Student: The target is a DUF1795 domain-containing protein from Sphingomonadales.

Target sequence: MRALLLLAALALSTAAHPASAAALPDRWKTYINVRYGFAICYPSGLFEAQGEADNGDGQVFKARDGAELRAFGTNNVLDRSLAAEFAAQVRSFIGRNGKITYRVTRPGWEVVSGTNGGSRLFYAKTFARNDQFITFQLTYSKAATQRYRPVVDRLAQCFRLTQGHS

Starting minibinder: DDDDEEIDRENDRIARELVADMDPDEREDLVRVVERHLRGLNRRLNGDPSLTDSEYRILRRQARFLRRLREVARE

Predicted structure:
Amino acid sequence: MRALLLLAALALSTAAHPASAAALPDRWKTYINVRYGFAICYPSGLFEAQGEADNGDGQVFKARDGAELRAFGTNNVLDRSLAAEFAAQVRSFIGRNGKITYRVTRPGWEVVSGTNGGSRLFYAKTFARNDQFITFQLTYSKAATQRYRPVVDRLAQCFRLTQGHS
Amino acid sequence: DDDDEEIDRENDRIARELVADMDPDEREDLVRVVERHLRGLNRRLNGDPSLTDSEYRILRRQARFLRRLREVARE
Repeated sequence: MRALLLLAALALSTAAHPASAAALPDRWKTYINVRYGFAICYPSGLFEAQGEADNGDGQVFKARDGAELRAFGTNNVLDRSLAAEFAAQVRSFIGRNGKITYRVTRPGWEVVSGTNGGSRLFYAKTFARNDQFITFQLTYSKAATQRYRPVVDRLAQCFRLTQGHS
Repeated sequence: DDDDEEIDRENDRIARELVADMDPDEREDLVRVVERHLRGLNRRLNGDPSLTDSEYRILRRQARFLRRLREVARE
């Protein structure tokens, strides 16, 4: 003559939504190029610095997964505009089957990104200053896009000229 | 004058950001590289009659920055 109410507690666990996919690498170093007056950060746990070129133009950084970062200066020996020089550098870098899919042009600098016509993506930025061009180039596998998207964003933020102009 | 003070403040800000994460050995290596380049710049500034006024000002600004970078790296 007494009804026992059994309360079944349903524990609803809301799975935490996964954080935004690729976290930045946690260790970064700065490469300072004294000859051309620029700096760039790079993820030192991911990239191995190959050593500054003997002439001091720049450096190559290589990742185990085949990604490659280059940062360097060049003199404007051909007397080209920023747009013309950068277009020539990008054509040489990505080959004849490559495509630019993104471009930003501003006074004194330009960014392009796209594909090499295969399974690799690229991102490149150049500054023009004092008849010089200061460039970084990153290539990485399309399959590694989640890893390299935040890396690209930070490279573009930390890539800068170290000598002021006004 | 006021332009010189602004250049020095900007150079100091940049120099401090660049060396912020360097240990003493890395700073010492940077100072050696900076001093080598400063010697080259000073030779050109003092002895190259072919420099245009524009080139001269560019090299002077470069040398000014490198002197500040050296000072900051030695702190």

Tutor: All structures and outcomes here are computed predictions, with no experiment to confirm them.

Student: In the first trial, do the binder edits Glu26Asp and Leu30Tyr together impair binding?

Tutor: Yes, predicted binding is impaired. Originally, Leu30 rests against target Ile32 and Glu26 grazes target Lys29. The variant cannot be placed reliably on the target, and neither edit can be blamed alone. The starting design remains the template, the best design so far, on which each trial builds.

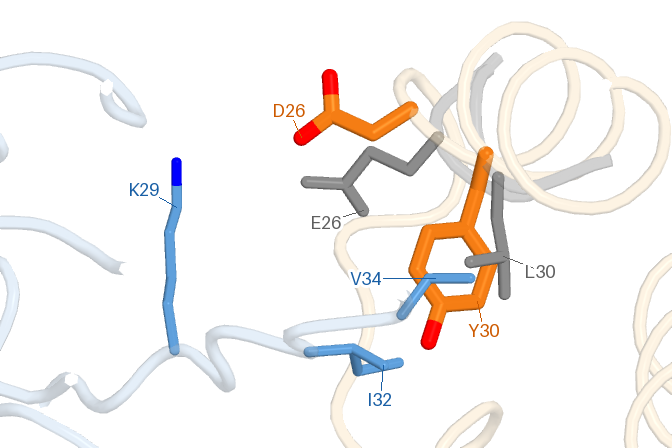
Leu30Tyr and Glu26Asp are overlaid on the earlier pose near target Lys29, Ile32 and Val34, with old side chains gray, new ones orange and target residues blue. Only one of the repeated predictions is pictured each time, with dashes for its possible hydrogen bonds; the description keeps to bonds found in a majority of the models.

Student: Compare Val33Tyr with the template: which binds more tightly?

Tutor: Neither; the predictions look equivalent. Tyrosine keeps valine's contact with target Val34 and adds hydrogen bonds to target Glu52 and the backbone of Ile32 and Val34. However, binder Met22, His37 and Gln62 lose packing, which may cancel the gain. Val33 stays.

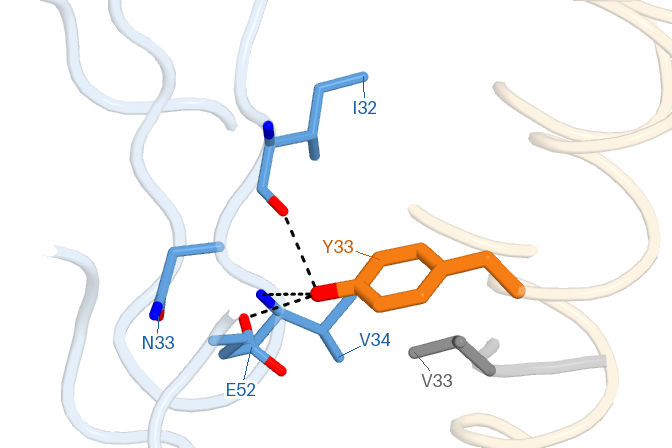
Val33Tyr is shown with target Ile32, Asn33, Val34 and Glu52.

Student: Is binding preserved with Leu18Gln?

Tutor: No, it is predicted to fall sharply. Leu18, in the binder's first helix, lies against target Ile32 and Thr162, whereas the variant has no dependable pose. A polar amide probably suits that largely nonpolar contact poorly.

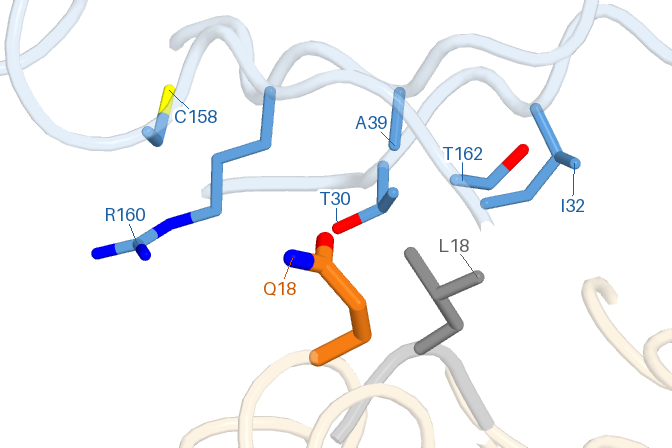
Leu18Gln is shown with target residues including Ile32, Ala39, Arg160 and Thr162.

Student: Do Leu18Lys and His37Tyr together make a better or a worse binder?

Tutor: A far worse one, by prediction. They replace both that leucine and a second-helix histidine that meets target Val34 and Arg35, and no clear pose emerges. Burying lysine's charge could be costly, but its effect cannot be separated from the tyrosine's.

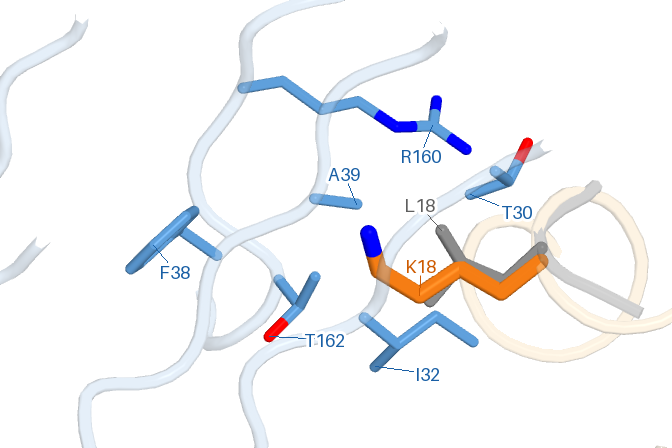
Leu18Lys is overlaid on the earlier pose near target residues including Ile32, Ala39 and Thr162.

Student: Does Leu30Asn impair binding?

Tutor: Yes, modelled binding weakens. Leu30 reaches from the second helix to target Ile32; with asparagine, the binder's placement becomes uncertain. A smaller, polar side chain is presumably a poor partner for isoleucine, so the template is unchanged.

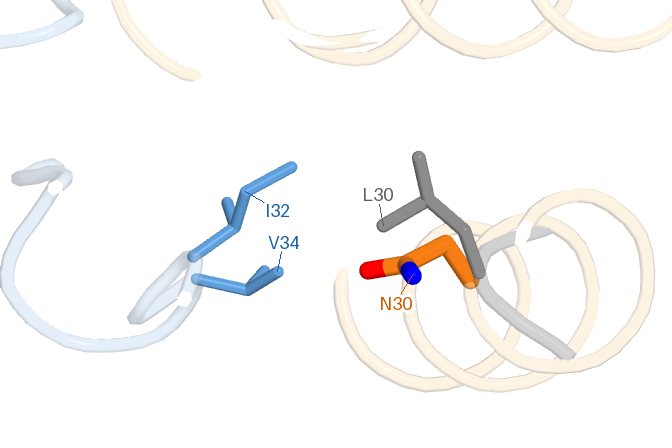
Leu30Asn is overlaid on the earlier pose beside target Ile32 and Val34.

Student: Which binds more tightly, Glu17Lys or the template?

Tutor: Neither, as far as the predictions show. Glu17, in the first helix, lies along target Arg160 and forms a salt bridge with it. Lysine makes no lasting contact, and the binder sits differently. That bridge seems dispensable here, perhaps because the other pose compensates. Glu17 stays.

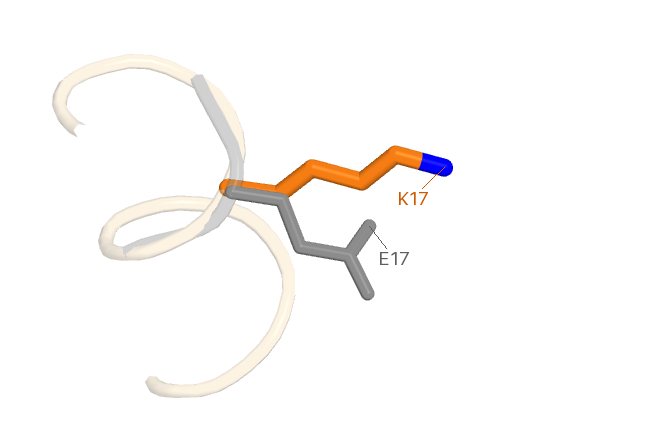
Glu17Lys is shown with the old binder overlaid on the new pose and no target residue close enough to draw.

Student: Is binding preserved with Arg61Phe?

Tutor: Yes, it is essentially preserved in the prediction. This third-helix arginine only brushes target Ser166, and phenylalanine only brushes target His165, so neither seems to contribute much. Binder Ile14 loses its contact with target Thr162 without an evident net cost. The edit is not kept.

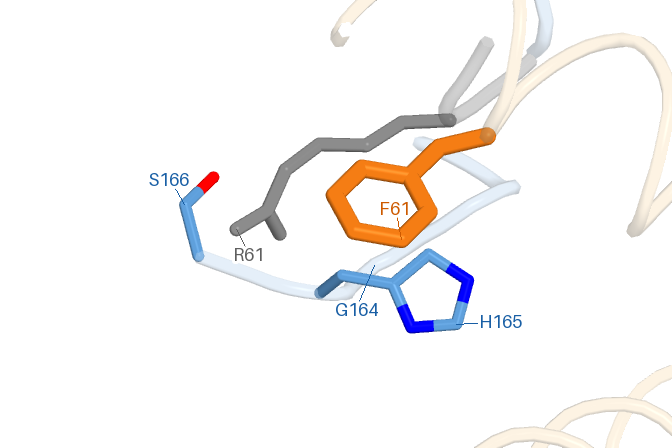
Arg61Phe is shown with target Gly164, His165 and Ser166.

Student: Does Ile58Leu make this a better or a worse binder?

Tutor: A worse binder is predicted. Ile58, in the third helix, sits against target Asn130, while the variant finds no reliable placement. The two side chains share size and hydrophobicity, so shape may matter, though the contacts do not show how.

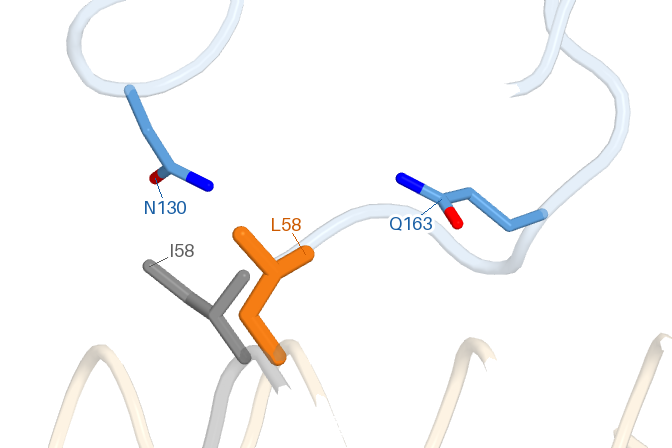
Ile58Leu is shown with target Asn130 and Gln163.

Student: Does Leu18Val impair binding?

Tutor: Yes, it is expected to. Leucine's contacts with target Ile32 and Thr162 give way to an uncertain pose. Valine is nonpolar but shorter, and it costs less than glutamine does, suggesting that both hydrophobicity and reach count here. The starting design is still the template.

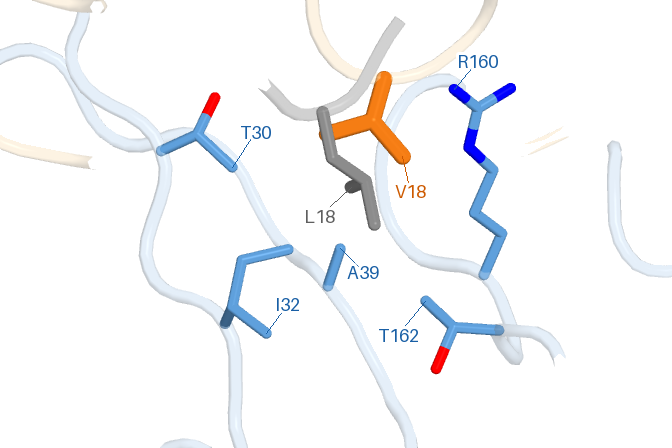
Leu18Val is shown with target Thr30, Ile32, Ala39, Arg160 and Thr162.

Student: Compare Glu26Gln with the template: which binds more tightly?

Tutor: The variant is predicted to, and it becomes the template. Where glutamate skims target Lys29 from the second helix, glutamine lies against target Trp28 and hydrogen-bonds to its backbone. An amide can donate a hydrogen bond, which a carboxylate cannot, and that may explain the gain.

The pose also moves. Binder Leu18 trades target Ile32 and Thr162 for Ala39, and binder Met22 leaves target Ile32. Binder Leu30 and Val33 pick up target Thr30 and Ile32, respectively.

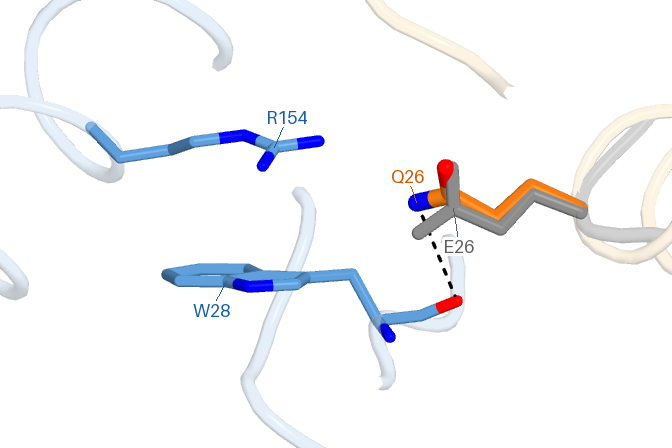
Glu26Gln is shown near target Trp28 and Arg154, with the old binder overlaid on the new pose.

Student: Is binding preserved with Ile58Phe?

Tutor: Preserved and greatly improved, by prediction, so Phe58 joins Gln26 in the template. In the shifted pose, isoleucine hardly reaches target His165. Phenylalanine nestles against target Arg35, Tyr36, Arg129 and Gln163, and its backbone hydrogen-bonds to that glutamine. The broad ring probably fills space among the tyrosine and long side chains that a smaller residue leaves open. Meanwhile, binder Gln62 exchanges its contacts with target Val34 for a hydrogen bond to Thr162, and binder Val33 loosens from target Ile32.

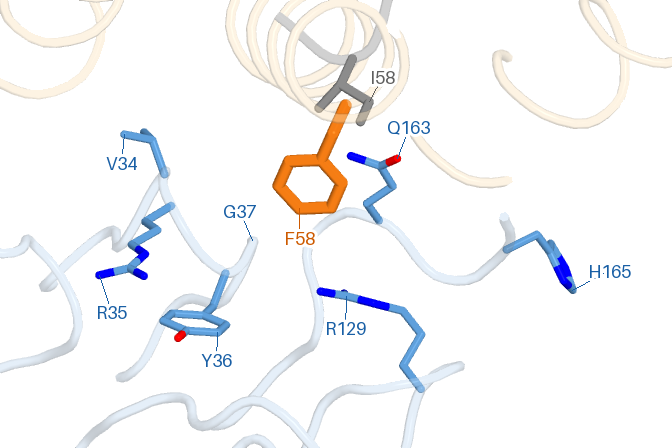
Ile58Phe is shown with target residues including Arg35, Tyr36, Arg129 and Gln163.

Student: Does Ile14Leu give a better or a worse binder?

Tutor: A much worse one in the prediction, so the template stands. Ile14, in the first helix, rests on target Thr162, but leucine holds no steady contact. The binder shifts, and its Glu17 loses packing against target Arg160. The different branching may fit poorly among these particular neighbours.

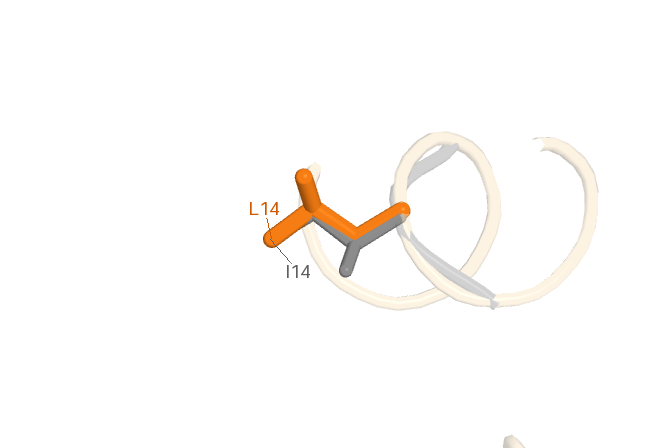
Ile14Leu is shown with the old binder overlaid on the new pose and no target residue near enough to draw.

Student: Does Val33Arg impair binding?

Tutor: Yes, computed binding is impaired. Valine just grazes target Ile32, while arginine hydrogen-bonds to that residue's backbone and forms a salt bridge with target Glu52. But the pose shifts: binder Leu18 and Met22 regain their starting contacts, Leu18 leaves target Ala39, binder Gln26 loses its bond to target Trp28, and binder Glu17 loses packing against target Arg160. The new bonds apparently do not repay that rearrangement.

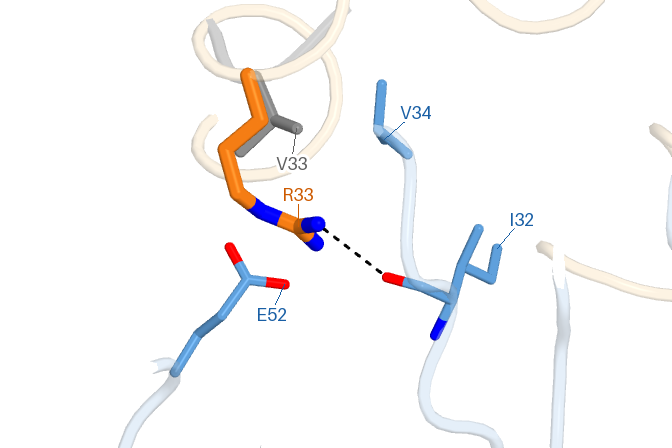
Val33Arg is shown near target Ile32, Val34 and Glu52, with the old binder overlaid on the new pose.

Student: Between Ile7Glu and the template, which binds more tightly?

Tutor: The template, by a wide predicted margin. Neither residue at this first-helix position keeps contact with the target, so contacts do not explain it. Replacing a nonpolar side chain with a charge might disturb the binder's own fold.

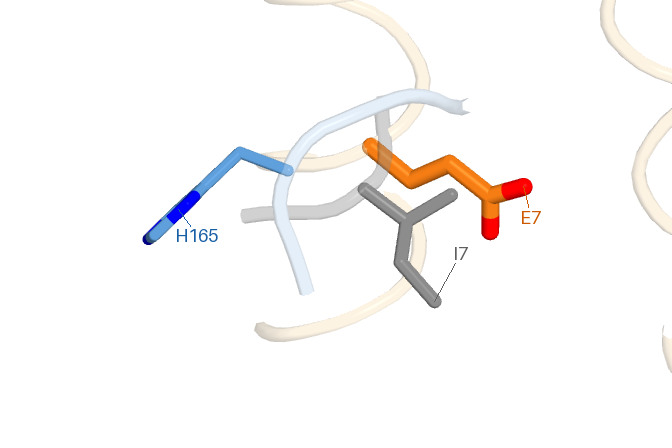
Ile7Glu is shown with target His165.

Student: Is binding preserved with Gln26Asp?

Tutor: No, predicted binding is greatly reduced. Aspartate swaps the hydrogen bond to target Trp28's backbone for a salt bridge with target Lys29. The binder moves, gaining contacts at target Ile32, Val34 and Arg35 but losing packing at Thr30, Ala39 and Arg160. Glutamine outperforms both acidic residues, which suggests that its neutral amide helps hold a more favorable pose. Gln26 stays.

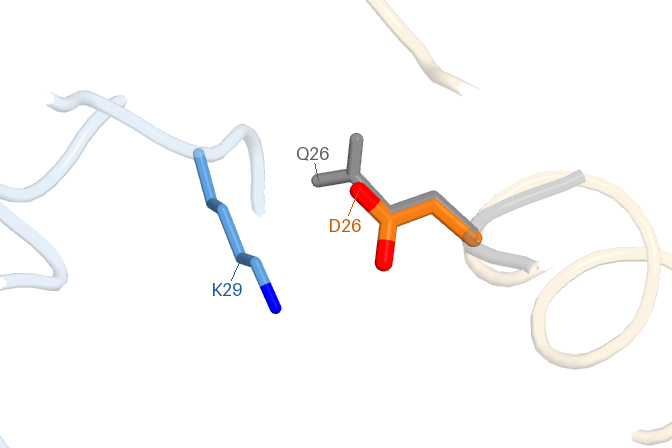
Gln26Asp is shown near target Lys29, with the old binder overlaid on the new pose.

Student: Do Ile14Leu and Leu69Ala together make a better or a worse binder?

Tutor: A better one, by prediction, and both enter the template. This time Leu14 keeps isoleucine's contact with target Thr162. In the third helix, Leu69 only brushes target Ile32, and alanine has no steady contact. Binder Gln62 gains packing against target Val34 and a hydrogen bond to the backbone of Thr162, while binder Glu17 and Leu18 lose packing against target Arg160 and Ala39, respectively.

Ile14Leu alone fares much worse on the same template, so Leu69Ala makes the difference when Leu14 is present, perhaps by giving the helices room to settle. Its effect by itself is unknown.

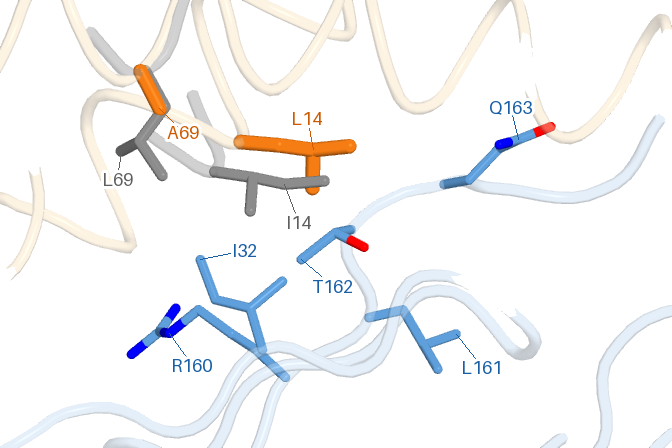
Ile14Leu and Leu69Ala are shown with target Ile32, Arg160, Leu161, Thr162 and Gln163.

Student: Do Glu17Asp and Phe65Ile together impair binding?

Tutor: Yes, severely in the prediction. The shorter Asp17 meets target Arg160 through packing and a hydrogen bond from its own backbone, but lacks glutamate's salt bridge. In the third helix, Phe65 lies against target Thr162, which isoleucine scarcely reaches. Binder Glu10 also loses its hydrogen bond to target Gly164's backbone, and binder Gln62 leaves target Val34. Lost reach at either edited position could be responsible, and neither edit is kept.

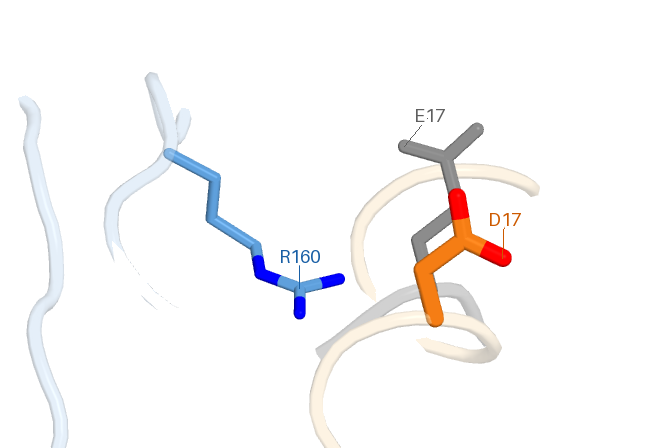
Glu17Asp is shown with target Arg160.

Student: Which design is best overall?

Tutor: The one carrying Ile14Leu, Glu26Gln, Ile58Phe and Leu69Ala. It is predicted to bind far better than the start, with a confidently modelled interface.

Final sequence: DDDDEEIDRENDRLARELVADMDPDQREDLVRVVERHLRGLNRRLNGDPSLTDSEYRFLRRQARFLRRAREVARE

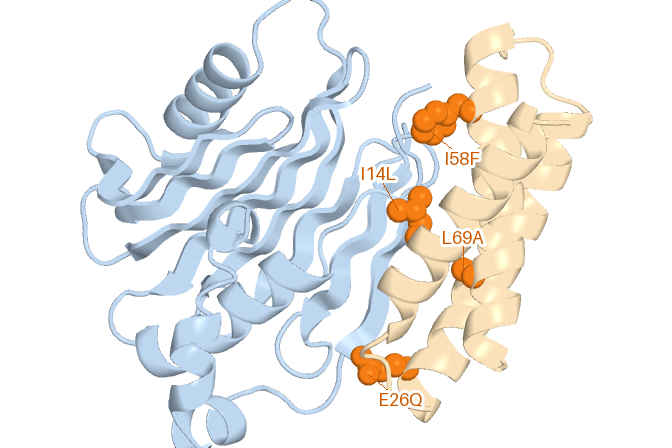
The final complex has the target in pale blue, the binder in pale orange and the side chains that differ from the start as orange spheres.

Student: What does this target want from a binder?

Tutor: The predictions favor an aromatic ring at binder position 58, against target Tyr36, Gly37, Arg129 and Gln163, and a neutral amide at 26, bonded to target Trp28's backbone. They favor keeping leucines at 18 and 30, which end up against target Arg160 and Thr30. Binder Leu14 and Phe65 cover target Thr162, though leucine at 14 is favored only alongside alanine at 69.

The best model also has binder Val33, His37, Leu41 and Leu66 over the target's nonpolar Ile32 and Val34 patch, binder Gln62 hydrogen-bonded to target Thr162, and binder Glu17 paired with target Arg160, although the trials do not establish that each is needed.

The predictions disfavor polar or shorter replacements for binder Leu18, asparagine at 30, acidic residues at 26, glutamate at 7, leucine at 58 in the starting design, and shortening 17 and 65 together. They also argue against gaining a salt bridge at the expense of the pose, as with binder Arg33 or Asp26.